Scientist: The target is a DUF7683 domain-containing protein from Gammaproteobacteria.

Target sequence: MSNAIDGIKRAVAGYSKFANESGTHNIEVDYELKPIKLSLLQEWFDVDPEDEDVAARYLINSIEINEEQAKALQPYVIDGVIDLDKYDFRLECYTDE

Starting minibinder: QYEAEARGPAVRMPPSRLDAFRRRAFREFGLSDEDLAYRRRKDGTVLVYIKEPFANLFLHFAR

Co-folded model of the target and the binder:
Amino acid sequence: MSNAIDGIKRAVAGYSKFANESGTHNIEVDYELKPIKLSLLQEWFDVDPEDEDVAARYLINSIEINEEQAKALQPYVIDGVIDLDKYDFRLECYTDE
Amino acid sequence: QYEAEARGPAVRMPPSRLDAFRRRAFREFGLSDEDLAYRRRKDGTVLVYIKEPFANLFLHFAR
């Protein structure tokens, strides 16, 4: 099971390390990911594959990315480089209306 | 810095679709504006987030 859960797409979003005047951190870059097996994502993010919380089990929630996770994800980035010095990156889940 | 900004899974849509989405979310799941949050990307696309504890309802909107 991967990015191909019906209608779901995964990306890594790079947030500005500094809040704007509204007190929010802009999304500065948004790198779409190739399909990734769910079991790999669960391994990299220490997710229980039997977790009763569907959002947690399928990594639907926004999750901060550390250096080791960035290295694991980088080969799946279609176009871009995950640079943790530049941005705070999070694994994101989207669908299109 | 205050950490009250939107995070979580998001439905991406053009701004013109936002009102219809809000009506559907309320009609089908009882989600009010207090249960939703928003970001706008630089290209104009709107990201609509369903706040905790309702975030797992995101899968119902993926169809």

All structures and binding effects here are predictions from computer models of the interface, not measurements.

What does p.Arg41Tyr, in the binder's second strand, do in the first trial?

Colleague: Predicted affinity stays about the same. Arg41 forms a salt bridge with target Asp30, whereas tyrosine hydrogen-bonds to that aspartate and rests against target Ile27. The pose shifts, and binder Arg12 gains a hydrogen bond to target Tyr94. The new contacts may simply offset the lost ones. The starting sequence remains the best design so far.

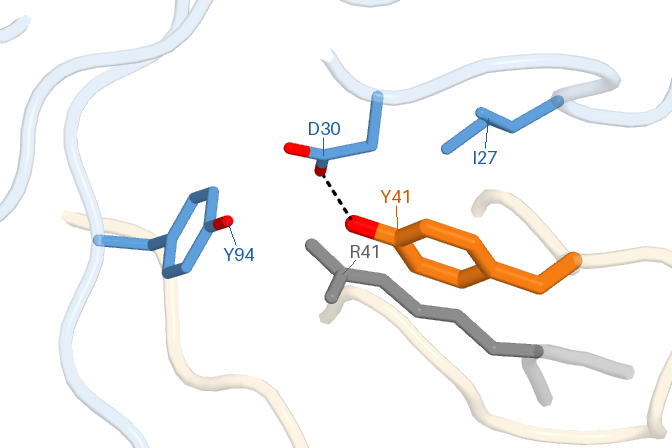
The p.Arg41Tyr site with target Ile27, Asp30 and Tyr94, showing the old side chain in gray, the new one in orange and target residues in blue. The close-ups each come from a single predicted structure, whose polar contacts are dashed; the text follows the consensus of the predictions, so the two can differ.

Scientist: What about p.Asn56Gln, in the second helix?

Colleague: It makes little difference in silico and is not kept. Asparagine only grazes target Ala55, and the longer glutamine finds no lasting partner, so neither amide appears to contribute much.

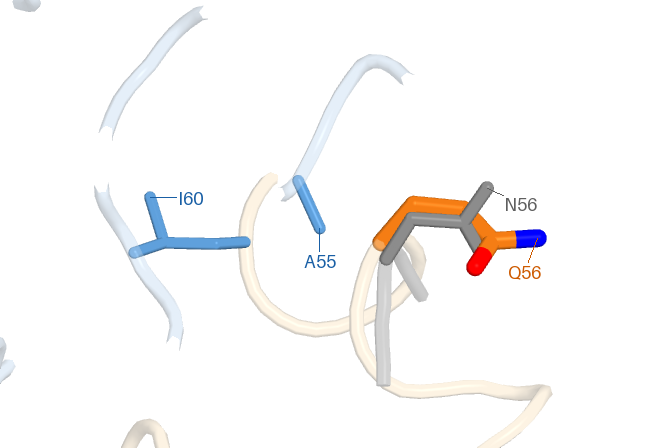
The p.Asn56Gln site with target Ala55 and Ile60.

Scientist: And p.Phe61Tyr, further along that helix?

Colleague: The variant is a comparable predicted binder, so Phe61 stays. Either ring just brushes target Thr95, and the added hydroxyl gains no contact. Elsewhere, binder Ala10 loses touch with target Tyr94, and binder Arg39 loses its hydrogen bond to the target His25 backbone, with no evident cost.

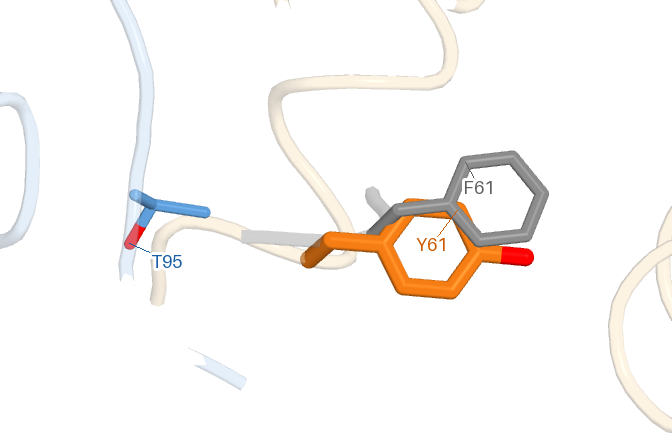
The p.Phe61Tyr site with target Thr95.

Scientist: How does p.Pro9Arg fare, in the loop before the first strand?

Colleague: It is roughly level with the starting design in silico and is set aside. Arginine lies against target Ile60 as proline does, plausibly using the hydrocarbon part of its side chain. Binder Gly8 gains a backbone hydrogen bond with target Cys93, while binder Ala10 and Val11 lose their packing against target Tyr94 and Thr95, respectively.

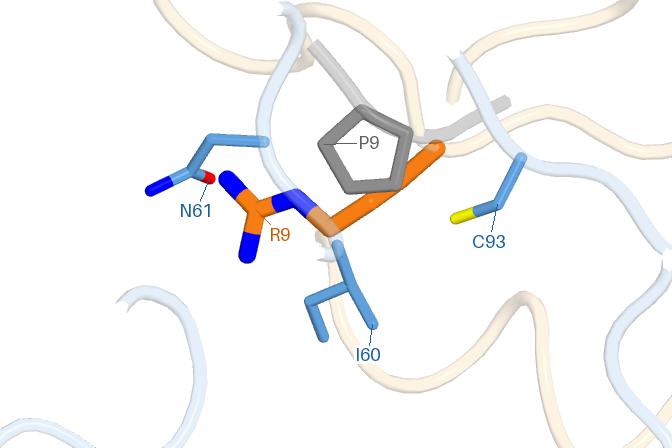
The p.Pro9Arg site with target Ile60, Asn61 and Cys93.

Scientist: What happens with p.Phe58Arg, in the second helix?

Colleague: Predicted affinity decreases. Phe58 nestles among target Ile8, Ile60, Cys93, Tyr94 and Thr95, but arginine keeps no steady hold on the target, and the pose shifts. This largely nonpolar patch probably suits an aromatic ring better than a charged group, which is costly to remove from water. Phe58 is retained.

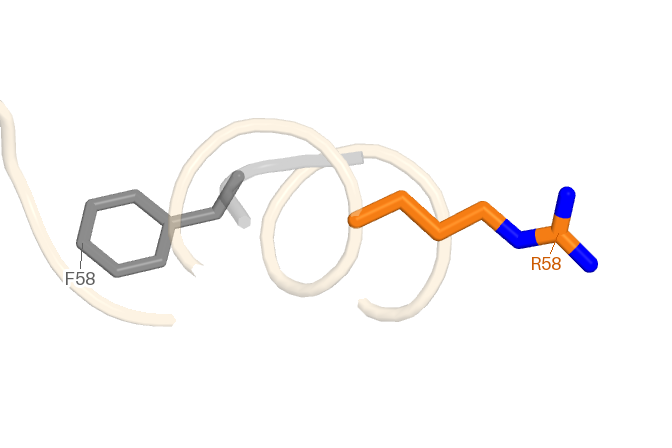
The p.Phe58Arg site, with the old binder superimposed on the new pose.

Scientist: What does p.Lys42Arg do, in the loop after the second strand?

Colleague: There is no clear predicted gain or loss. Both residues form a salt bridge with target Glu28, so either positive side chain seems to serve. The design keeps lysine.

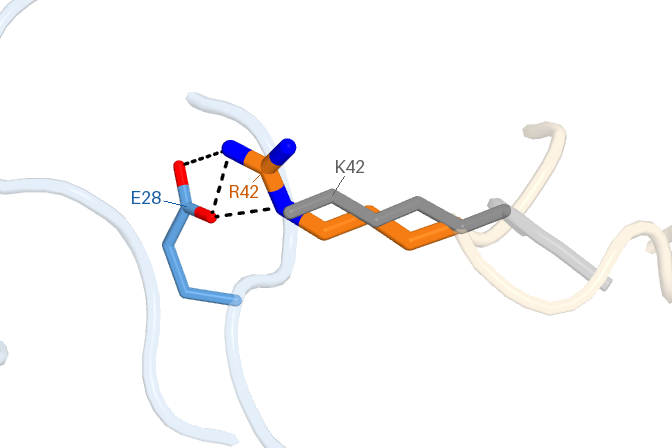
The p.Lys42Arg site with target Glu28.

Scientist: And p.Phe21Glu, in the first helix?

Colleague: That gives a poorer predicted binder and is dropped. Phe21 has only a glancing contact with target Glu97, and the variant cannot be placed reliably on the target, so its contacts are uncertain. One possibility is that the ring supports the binder's own fold, which a charged replacement would unsettle.

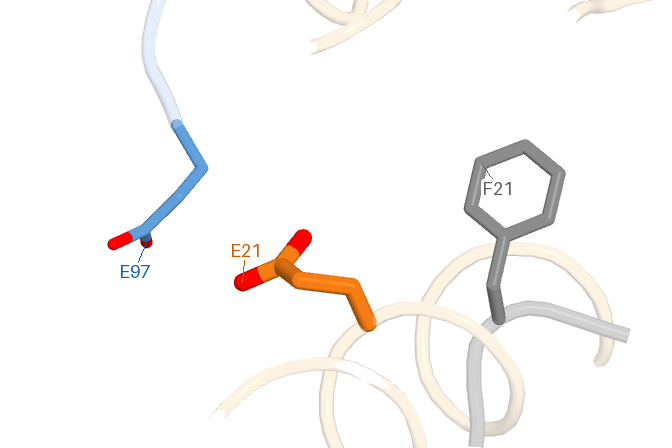
The p.Phe21Glu site with target Glu97.

Scientist: How about p.Tyr2Ile, in the N-terminal loop?

Colleague: Predicted binding is essentially unchanged. Neither the aromatic tyrosine nor the branched isoleucine engages the target consistently in this design, and the mutation is not carried forward.

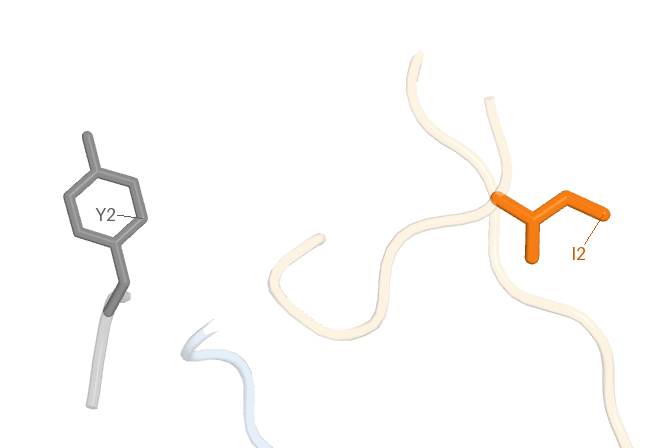
The p.Tyr2Ile site, with the old binder overlaid on the new pose.

Scientist: What comes of p.Phe54Asn, in the loop leading into the second helix?

Colleague: It brings a large predicted gain, and this becomes the best design so far. The contacts do not explain it, since neither residue has a stable partner on the target. Binder Arg39 even loses contacts with target Tyr15 and His25, as does binder Ala10 with target Tyr94. A small polar residue might favor a more suitable loop shape, but that is conjecture.

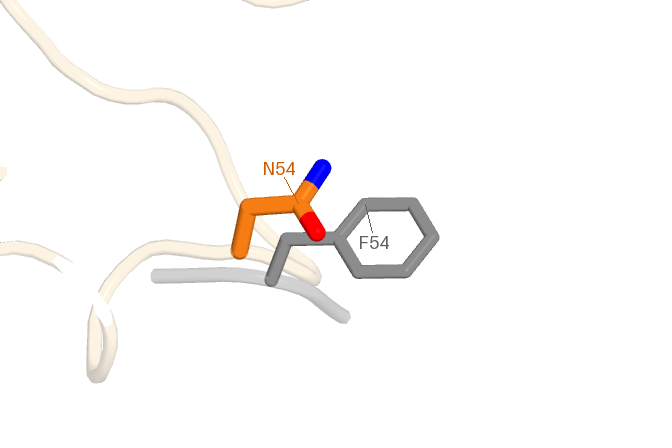
The p.Phe54Asn site in the binder.

Scientist: With Asn54 in place, what does p.Ala10Gly do in the first strand?

Colleague: It underperforms in silico, so alanine stays. Both residues make backbone hydrogen bonds with target Cys93 and Thr95, and binder Arg12 adds packing against target Asp96, so no lost contact accounts for the result. Glycine is more flexible, which may make the strand costlier to hold in its pairing conformation.

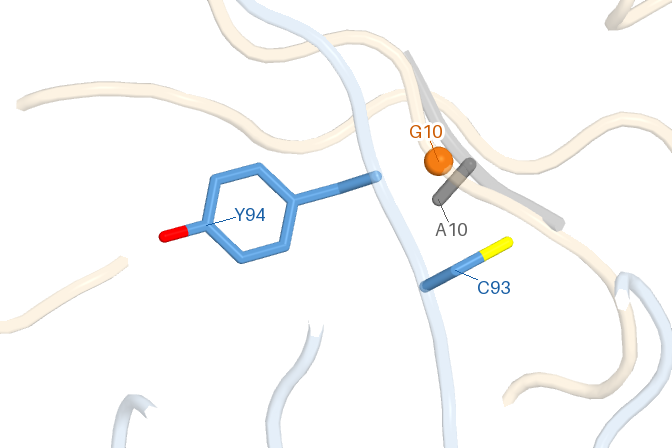
The p.Ala10Gly site with target Cys93 and Tyr94.

Scientist: And p.Ala4Leu, in the N-terminal loop?

Colleague: Predicted affinity increases, and Leu4 joins Asn54 in the best design so far. Alanine merely skims target Thr24, while leucine reaches target Tyr15 and Arg90, whose ring and long hydrocarbon stem can suit a nonpolar partner. Binder Glu3 and Glu5 gain backbone hydrogen bonds with target His25, and Glu5 also meets target Asn26, although binder Arg7 stops packing against target Arg90. Leucine probably anchors the loop where its backbone can pair with the target.

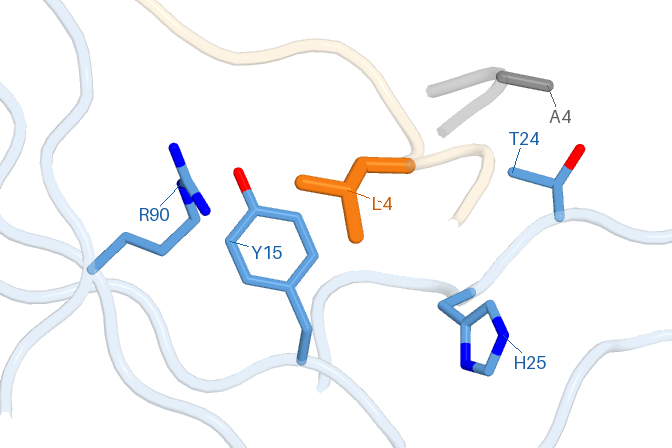
The p.Ala4Leu site with target Tyr15, Thr24, His25 and Arg90, the old binder overlaid on the new pose.

Scientist: How does p.Pro9Arg behave in this background?

Colleague: It is expected to be a much weaker binder and is discarded. Proline's nonpolar contact with target Ile60 gives way to hydrogen bonds with that residue's backbone and with target Asn61. Binder Gly8 again gains a backbone bond with target Cys93, but binder Tyr2, Glu3 and Glu5 all lose contacts with target His25. The same mutation is neutral in the starting design, which lacks that backbone pairing with His25, so proline's rigidity may matter mainly once the loop is docked this way.

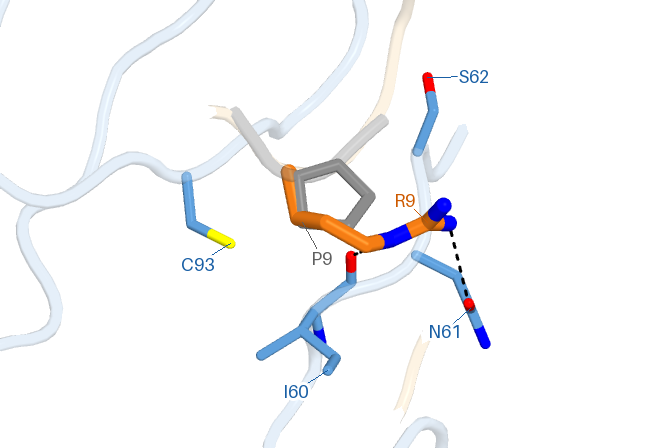
The p.Pro9Arg site with target Ile60, Asn61, Ser62 and Cys93.

Scientist: What about p.Leu4Ser?

Colleague: The result is a predicted loss, and leucine is kept. Serine gives up target Tyr15 and Arg90 for a faint contact with target Thr24, and the backbone pairing of binder Glu3 and Glu5 with target His25 disappears. Serine thus resembles alanine here, supporting the idea that this position needs nonpolar bulk.

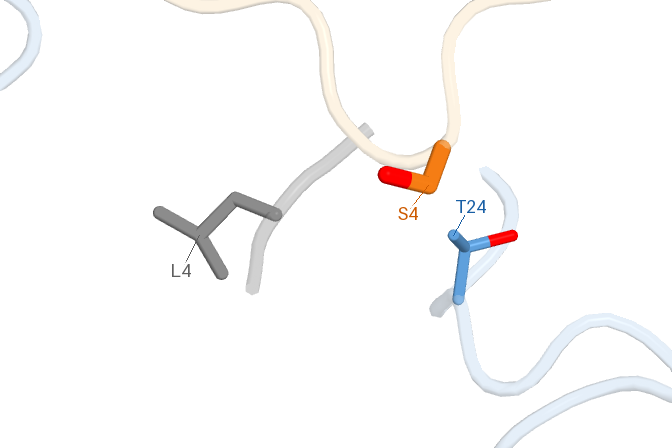
The p.Leu4Ser site with target Thr24, the old binder superimposed on the new pose.

Scientist: What does the trial of p.Tyr49Val, in the third strand, show?

Colleague: Computed affinity hardly moves. Tyrosine's marginal contact with target Ile27 is absent with the shorter valine. Binder Arg39 gains a salt bridge with target Glu92 and binder Arg41 a hydrogen bond to target Tyr94, while binder Glu3 and Ala6 lose contacts with target Thr24 and Tyr15, respectively. These changes may balance out, and Tyr49 stays.

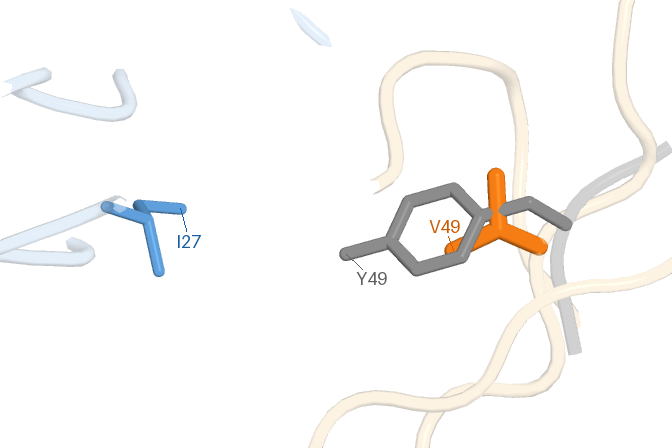
The p.Tyr49Val site with target Ile27.

Scientist: And p.Phe61Pro, in the second helix?

Colleague: Predicted affinity decreases sharply, so it is not adopted. The light contact with target Thr95 vanishes, the pose shifts, and binder Glu5 loses its contacts with target His25, Asn26 and Ile27. New hydrogen bonds to target Asn61 and Glu92 apparently do not compensate. Since tyrosine is tolerated here in the starting design, the likely problem is that proline, lacking a backbone amide hydrogen, distorts the helix carrying binder Phe58. Losing the aromatic ring could also contribute.

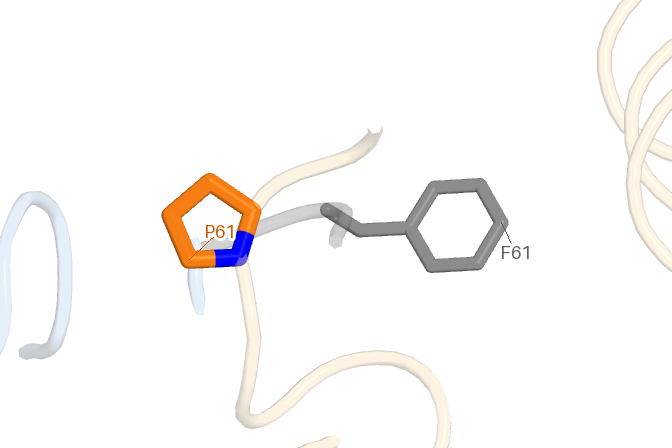
The p.Phe61Pro site, with the old binder aligned to the new pose.

Scientist: How does p.Gly8Ala do, in the N-terminal loop?

Colleague: It makes a poorer predicted binder, and glycine remains. Gly8 hydrogen-bonds through its backbone to target Glu92, whereas alanine only grazes target Cys93. Binder Leu4 trades target Tyr15 for His25, and binder Glu5 loses its backbone pairing with that histidine, though binder Ala62 gains a backbone bond with target Gly7. The loop may need a bend or a close approach that a methyl group hinders.

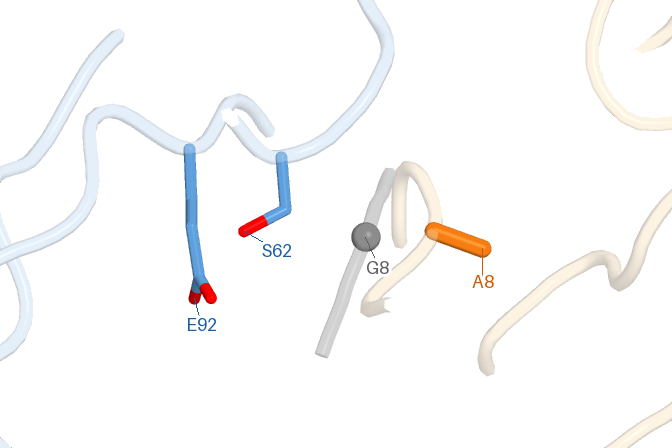
The p.Gly8Ala site with target Ser62 and Glu92.

Scientist: What about its neighbor, with p.Arg7Tyr?

Colleague: This underperforms the best design so far in silico and is not kept. Arg7 leans on target Ser62 while sitting near the similarly charged target Arg90. Tyrosine removes that possible repulsion but finds no lasting contact of its own. Binder Glu52 picks up target Asn61, yet binder Glu3 and Glu5 lose contacts along target Thr24 to Asn26. Arginine may help position the loop enough to outweigh the charge penalty.

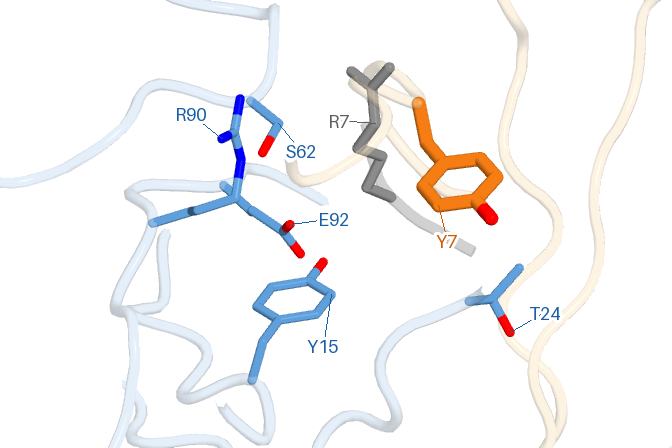
The p.Arg7Tyr site with target Tyr15, Thr24, Ser62, Arg90 and Glu92.

Scientist: Which design comes out best overall?

Colleague: The one carrying p.Ala4Leu + p.Phe54Asn. It is expected to be a much stronger binder than the starting design, and its interface is modelled with confidence.

Final sequence: QYELEARGPAVRMPPSRLDAFRRRAFREFGLSDEDLAYRRRKDGTVLVYIKEPNANLFLHFAR

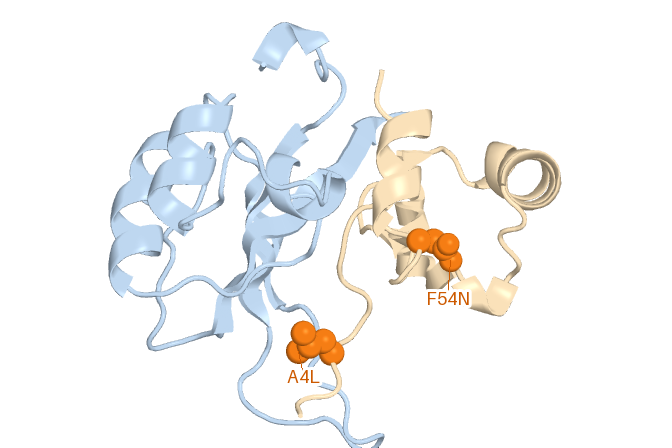
The whole final complex, with the target in pale blue, the binder in pale orange and the side chains from p.Ala4Leu + p.Phe54Asn as orange spheres.

Scientist: So what does this target want from a binder?

Colleague: The predictions favor backbone pairing supported by nonpolar anchors. Binder Ala10 and Arg12 pair with the target stretch from Cys93 to Glu97. Beside it, the binder's aromatic Phe58 covers the patch around target Ile8, Ile60 and Tyr94, with binder Pro9 and Leu59 also against Ile60. A bulky nonpolar residue at binder position 4 reaches target Tyr15 and Arg90, and appears to help binder Glu3 and Glu5 pair with target His25.

Positive side chains complement the target's acidic residues in the final model: binder Arg12 meets target Glu32 and Asp96, while binder Arg17, Arg39 and Arg41 meet target Glu97, Asp30 and Glu32, respectively. Not every bridge seems essential, since tyrosine can stand in for Arg41 in the starting design. Away from the direct contacts, asparagine is strongly favored over phenylalanine at binder position 54, for reasons that remain unclear.

On the binder, the predictions favor keeping Arg7, Gly8 and Pro9 once Leu4 is in place. They argue against a small residue at position 4, glycine at position 10, proline at position 61, and charged replacements such as glutamate for Phe21 or arginine for Phe58.